# Antibody mutants against a CDGSH-type zinc finger protein

The target is an iron-binding zinc finger CDGSH-type domain-containing protein from Nocardioides, possibly just one domain of it.

Target sequence: MSTPRPAGGRGEPAGAPSAEETGHPDVILCPGGPMLLRGDHVVTDEDGRRHRTTRPVSAVCRCGKSAIKPWCDGTHKVLPPQARP

Starting antibody Fv: VH: EVQLVESGGGLVQPGRSLRLSCAASGFTISSSNIHWVRQAPGKGLEWVSGIYTSGGATGYADSVKGRFTISRDNAKNSLYLQMNSLRAEDTALYYCAKDLLLGYVPDTDEAVWGQGTMVTVSS VL: DIQMTQSPSSVSASVGDRVTITCRATQGVYYELAWYQQKPGKAPKLLIYAAEFLESGVPSRFSGSGSGTDFTLTISSLQPEDFATYYCQQDYSVPLTFGGGTKVEIK

The site on the target spans strands bearing Arg38 and Val57, loops bearing Arg55, Trp71 and Asp73, and a short helix from Thr75 to Val78. Numbering is sequential along each chain. Nothing here was made or tested; all structures and binding effects are computed. Each mutant is compared with the template, the best design so far.

## Mutant 1

Three heavy-chain residues change: Ser54 to Arg, Gly103 to Ser and Tyr104 to Met. Ser54 rests on target Thr75, Gly103 makes little contact, and Tyr104 covers target Pro34, Leu36, Ala59 and Cys72.

Carrying these mutations, the binder is predicted to bind like the template, which stays. Arg54 reaches target Ala67 and Met104 keeps only Ala59, suggesting that the tyrosine's broad packing is replaceable.

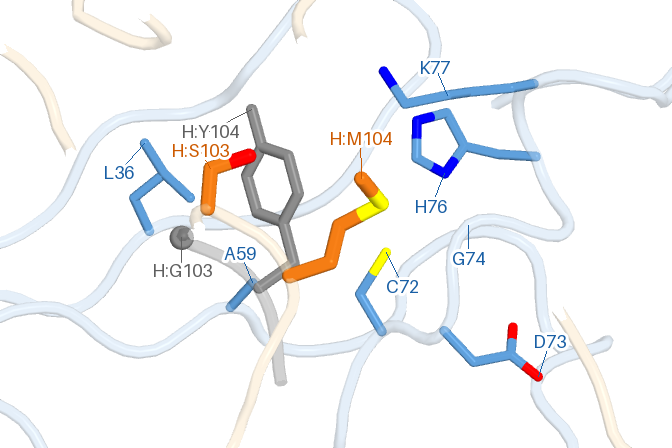
Heavy-chain Tyr104 to Met and Gly103 to Ser near target Leu36, Ala59 and Cys72, with old side chains gray, new ones orange and target residues blue. Here and below, any dashes link polar atoms that lie close in one sampled model; the description keeps to bonds found in a majority of the models.

## Mutant 2

Heavy-chain Leu102, whose backbone hydrogen-bonds to target Arg55, becomes Asn. Light-chain Tyr31, against target His24 and Ile28, becomes Phe.

When you put these in, predicted affinity holds, and the template stays. Phe31 keeps Ile28, while heavy-chain Gly103 takes over the bond to Arg55, perhaps compensating.

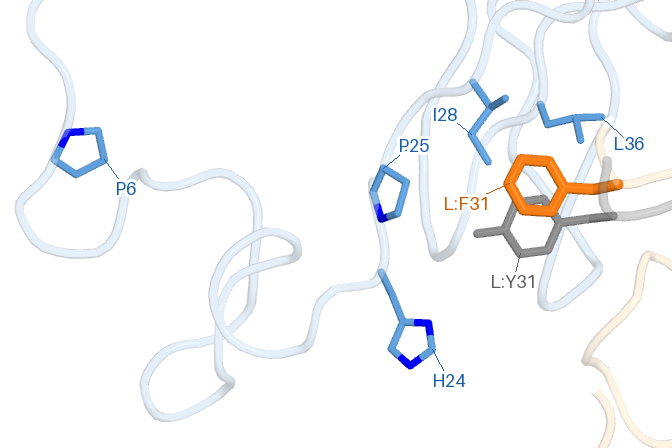
Light-chain Tyr31 to Phe near target His24 and Ile28.

## Mutant 3

The light chain takes Gly28 to Phe, Phe53 to Ile and Ser93 to Pro. Of these, only Phe53 makes substantial contact, with target Arg38, Pro56 and Val57.

The consequence for modelled binding is negligible, so none is kept. The pose shifts, and Ile53 loses Arg38 but retains the hydrophobic pair, which may suffice here.

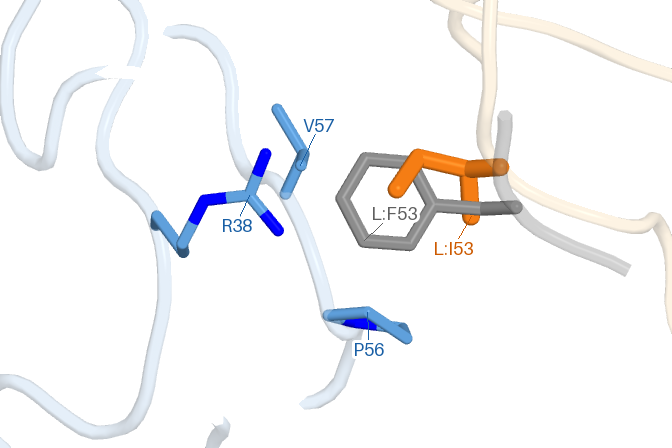
Light-chain Phe53 to Ile beside target Arg38, Pro56 and Val57.

## Mutant 4

Heavy-chain Thr58 to Leu, Val105 to Trp and Pro106 to Ile join light-chain Thr27 in place of Gln27. Only Pro106 is well engaged, against target Trp71.

This binder is expected to match the template and is set aside. The pose moves and Ile106 leaves Trp71, so that contact appears dispensable.

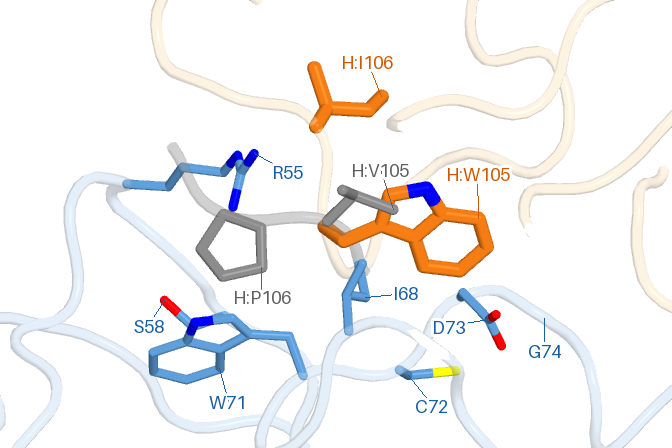
Heavy-chain Val105 to Trp and Pro106 to Ile near target Ile68 and Trp71.

## Mutant 5

Heavy-chain Tyr52, lying on target Val78, becomes Asp. Light-chain Tyr31, on target His24 and Ile28, becomes Met.

With both in place, predicted affinity falls, and the template stands. No reliable pose emerges. Losing aromatic rings beside hydrophobic residues is a plausible cause, but there are no contacts to check.

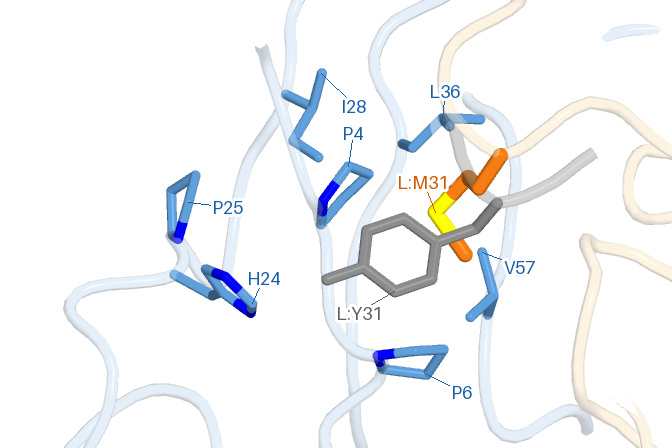
Light-chain Tyr31 to Met near target His24, Ile28 and Leu36.

## Mutant 6

Heavy-chain Thr53 to Arg replaces a hydrogen-bond partner of target Asp73. Heavy-chain Asp99 to Glu alters a CDR-H3 residue with no lasting contact.

Computed binding improves, making this the template. In a shifted pose, Arg53 packs against Asp73 and Glu99 forms a salt bridge with target Lys77. Glutamate's extra reach and arginine's complementary charge could both help.

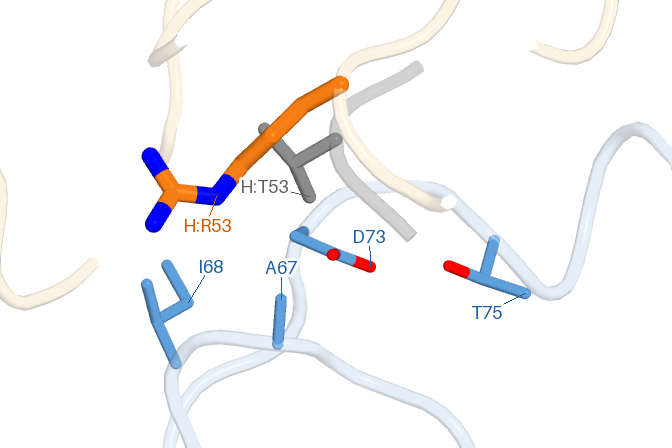
Heavy-chain Thr53 to Arg beside target Asp73 and Thr75.

## Mutant 7

Heavy-chain Tyr52, now against target Lys77 and Val78, becomes Trp. Heavy-chain Tyr104, now against target Trp71, becomes Asn.

Carrying this pair, the binder is predicted to bind far better and becomes the template. Trp52 covers target Gly74 and Val78. Asn104 keeps Trp71 and hydrogen-bonds to target Thr54 and Ser58. A compact amide probably suits this polar niche, though the tryptophan may share the credit.

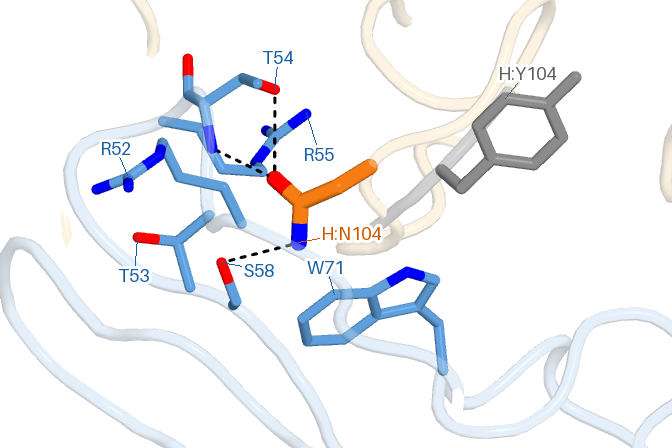
Heavy-chain Tyr104 to Asn among target Thr54, Ser58 and Trp71.

## Mutant 8

Heavy-chain Asp107 becomes Glu, light-chain Tyr92 becomes Gln, and light-chain Leu96 becomes Tyr. Only Tyr92 has steady contact, packing on target Arg84 and bonding to it through the backbone.

When you add these, predicted affinity rises, and all three enter the template. Gln92 keeps the backbone bond, while Glu107 only grazes target Ile68. Tyr96 packs on target Lys77, where a ring against the lysine's long side chain may help.

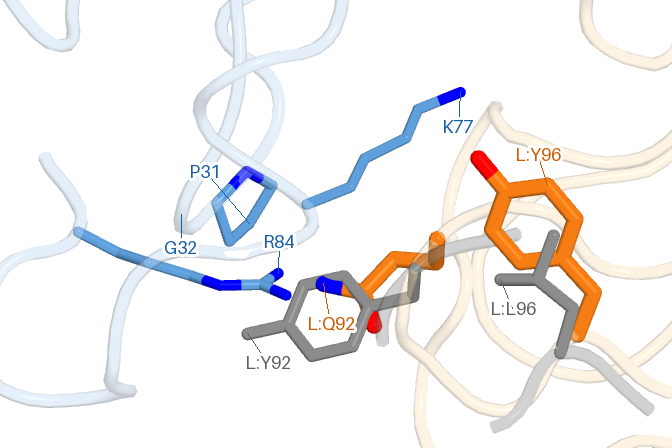
Light-chain Tyr92 to Gln and Leu96 to Tyr near target Lys77 and Arg84.

## Mutant 9

Heavy-chain Leu100, which brushes target Arg55, becomes Ala. Heavy-chain Asn104, bonded to target Thr54 and Ser58, becomes Val.

Modelled binding worsens, so the template stays. Ala100 loses touch, and Val104 offers only a backbone bond to Arg55. Valine's side chain cannot hydrogen-bond, which likely contributes.

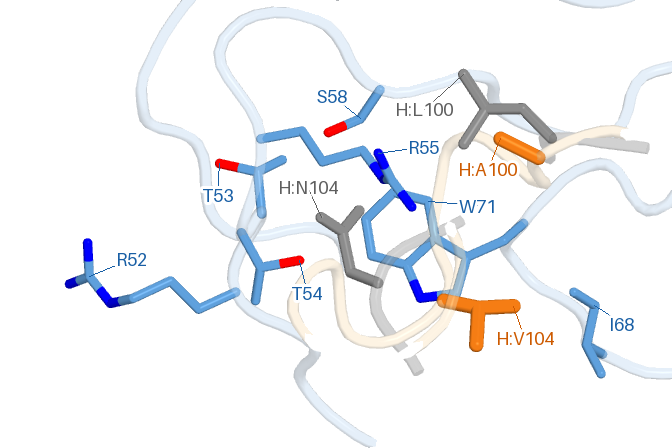
Heavy-chain Asn104 to Val and Leu100 to Ala near target Thr54, Arg55 and Ser58.

## Mutant 10

Heavy-chain Gly103, whose backbone bonds to target Arg55, becomes Lys. Light-chain Phe53, on target Arg38 and Val57, becomes Tyr.

This binder is expected to bind worse and is dropped. Lys103 packs on target Ile68 and Trp71, and Tyr53 adds a hydrogen bond to Arg38. These gains may be outweighed by backbone bonds to Arg55 lost from heavy-chain positions 103 and 108.

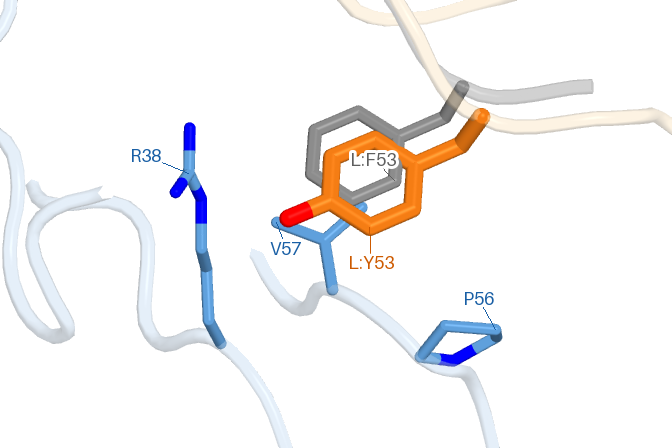
Light-chain Phe53 to Tyr beside target Arg38, Pro56 and Val57.

## Mutant 11

Heavy-chain Asn33, hydrogen-bonded to the backbone of target Asp73, becomes Gly. Heavy-chain Thr108, whose backbone bonds to target Arg55, becomes Leu.

With these in place, predicted affinity falls, and neither is kept. Both positions disengage, and heavy-chain Arg53 leaves Asp73. A looser hold on that loop is a likely cause.

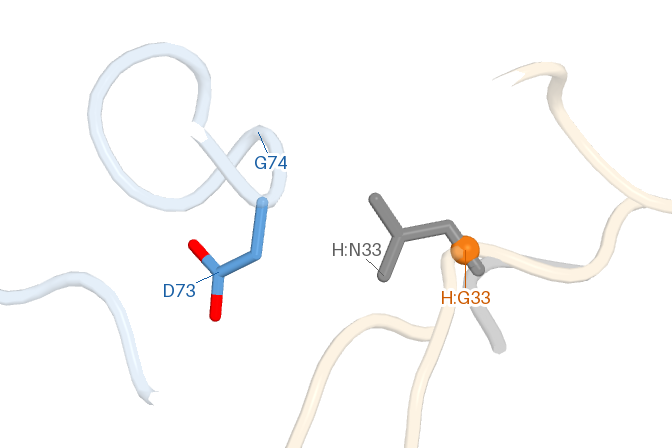
Heavy-chain Asn33 to Gly near target Asp73 and Gly74.

## Mutant 12

Heavy-chain Arg53, on target Asp73, becomes Lys. Light-chain Phe53, on target Arg38 and Val57, becomes Ala. Light-chain Asp91, salt-bridged to target Lys77, becomes Gly.

Computed binding worsens sharply, leaving the template unchanged. Lys53 still meets Asp73, but Ala53 loses Arg38 and Gly91 keeps only its backbone bond to Lys77. Stripping two side chains probably costs more than a new bridge from light-chain Glu32 to Lys77 repays.

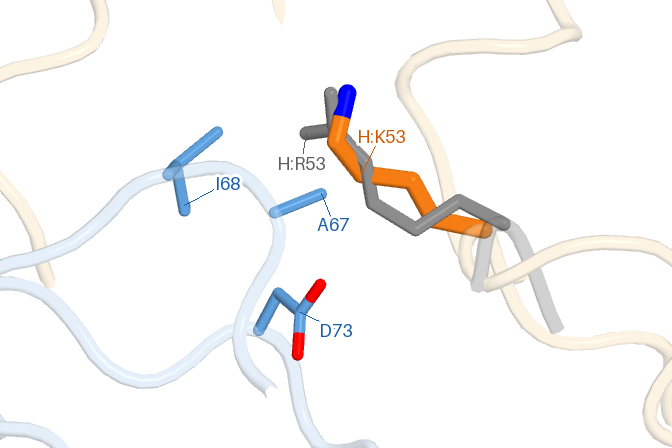
Heavy-chain Arg53 to Lys near target Ile68 and Asp73.

## Mutant 13

Heavy-chain Leu100, at the edge of target Arg55, becomes Trp. Light-chain Phe53, over target Arg38 and Val57, becomes Glu.

Carrying these, the binder is predicted to trail the template, which stays. Trp100 finds no stable partner. Glu53 forms a salt bridge with Arg38, but light-chain Tyr49 loses target Val57. A charge may be a poor neighbour for this hydrophobic patch.

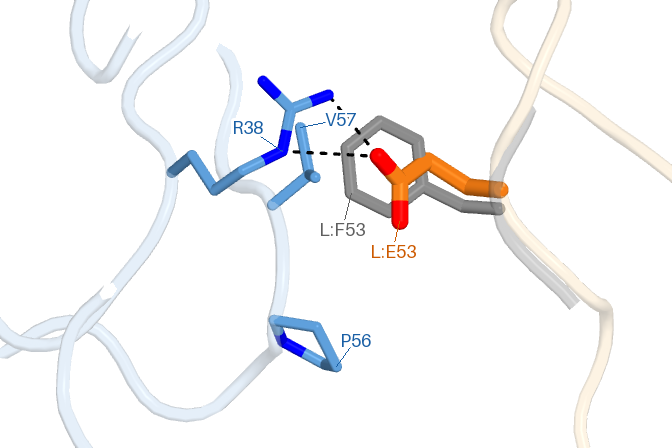
Light-chain Phe53 to Glu beside target Arg38 and Val57.

## Mutant 14

Heavy-chain Arg53, against target Asp73, becomes Pro. Heavy-chain Gly103, backbone-bonded to target Arg55, becomes Arg.

When you introduce them, predicted affinity drops, and both are discarded. Pro53 still touches Asp73. Arg103 keeps the backbone bond and reaches target Ile68 and Trp71, but heavy-chain Asn104 loses its bonds to target Thr54. A long cationic side chain may disturb this loop.

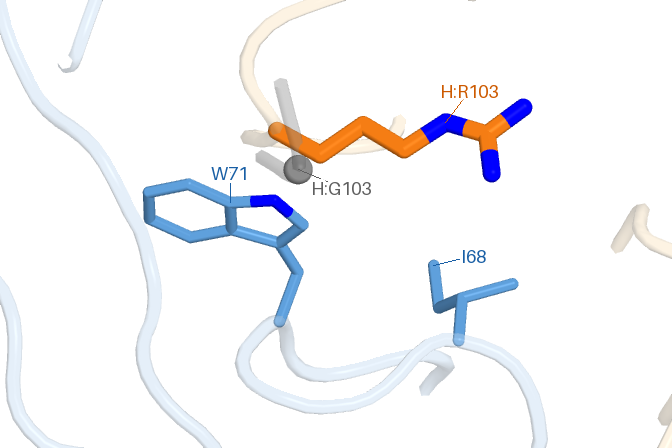
Heavy-chain Gly103 to Arg beside target Ile68 and Trp71.

## Mutant 15

Heavy-chain Asn104, bonded to target Thr54 and Ser58, becomes Asp. Light-chain Phe53, on target Arg38 and Val57, becomes Leu.

Modelled binding weakens, so the template stands. Asp104 keeps those bonds and adds others, while Leu53 loses Arg38. Isoleucine lost that contact harmlessly in mutant 3, so the contacts give no clear explanation; partly burying a charge may be costly.

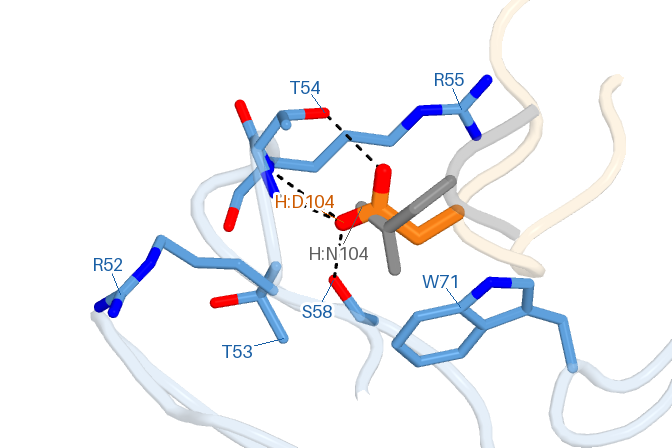
Heavy-chain Asn104 to Asp among target Thr54, Arg55, Ser58 and Trp71.

## Mutant 16

The heavy chain takes Trp52 to Phe, Leu100 to Ile, Gly103 to Thr and Thr108 to Phe. Trp52 lies on target Val78. Leu100 brushes target Arg55, to which the other two make backbone bonds.

This binder is predicted to bind better and becomes the template. Phe52 covers target Lys77 and Val78, Thr103 packs on target Trp71, and heavy-chain Asn104 now bonds to Trp71 and the backbone of target Arg52. Ile100 and Phe108 make only glancing contact. Improved packing may explain the gain. Both backbone bonds to Arg55 vanish, so their loss alone is a doubtful explanation for earlier setbacks.

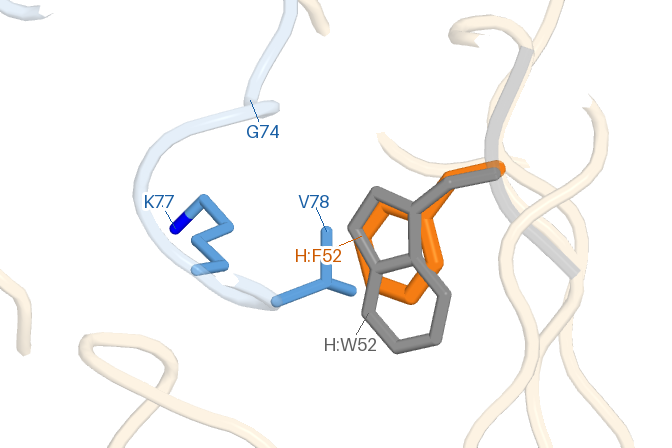
Heavy-chain Trp52 to Phe beside target Lys77 and Val78.

## Mutant 17

Heavy-chain Leu101 becomes Arg, Thr103 becomes Gly and Asn104 becomes Phe, while light-chain Val94 becomes Leu. The old residues meet target Asp73, Trp71, the Arg52 backbone and Lys77–Val78, respectively.

With these in place, predicted affinity falls steeply, and the template stays. Arg101 keeps Asp73, but Gly103 and Leu94 largely disengage, and Phe104 packs without hydrogen bonds. Losing polar anchors at both positions 104 and 94 probably matters.

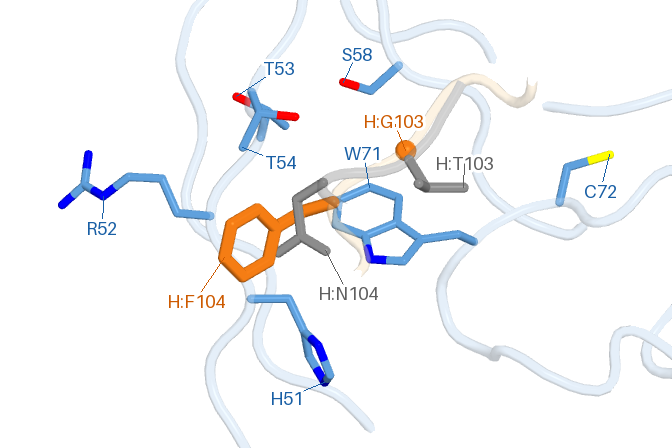
Heavy-chain Asn104 to Phe and Thr103 to Gly near target Arg52, Thr54 and Trp71.

## What this target wants

Mutant 16 is the best design, predicted with a confident interface to bind far better than the start. It builds on mutants 6, 7 and 8.

Final sequence: VH: EVQLVESGGGLVQPGRSLRLSCAASGFTISSSNIHWVRQAPGKGLEWVSGIFRSGGATGYADSVKGRFTISRDNAKNSLYLQMNSLRAEDTALYYCAKEILLTNVPEFDEAVWGQGTMVTVSS VL: DIQMTQSPSSVSASVGDRVTITCRATQGVYYELAWYQQKPGKAPKLLIYAAEFLESGVPSRFSGSGSGTDFTLTISSLQPEDFATYYCQQDQSVPYTFGGGTKVEIK

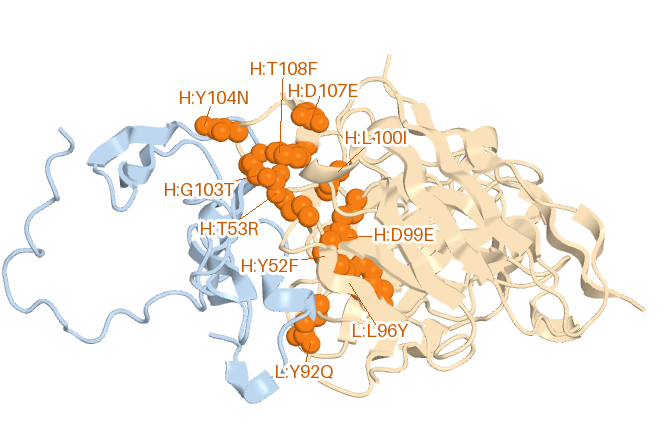
The final complex, with the target pale blue, the binder pale orange and side chains that differ from the start as orange spheres.

Because mutations came in groups, each positional preference is an inference. Around the target's helix, the predictions favor an aromatic residue at heavy-chain 52 over Val78. They also favor surrounding target Lys77 with light-chain acids Glu32 and Asp91, the ring of Tyr96 and the backbone of Val94. Heavy-chain Asn33, Arg53 and Leu101 hold target Asp73.

Beside target Trp71, the predictions favor a neutral amide at heavy-chain 104 and a small residue at 103. Heavy-chain Asp109 pairs with target Arg55, and light-chain Phe53 covers target Arg38 and Val57.

They disfavor designs with long cationic residues at heavy-chain 103, replacements for Asn104, or glycine at heavy-chain 33 or light-chain 91. An added hydrogen bond or salt bridge does not by itself ensure stronger predicted binding.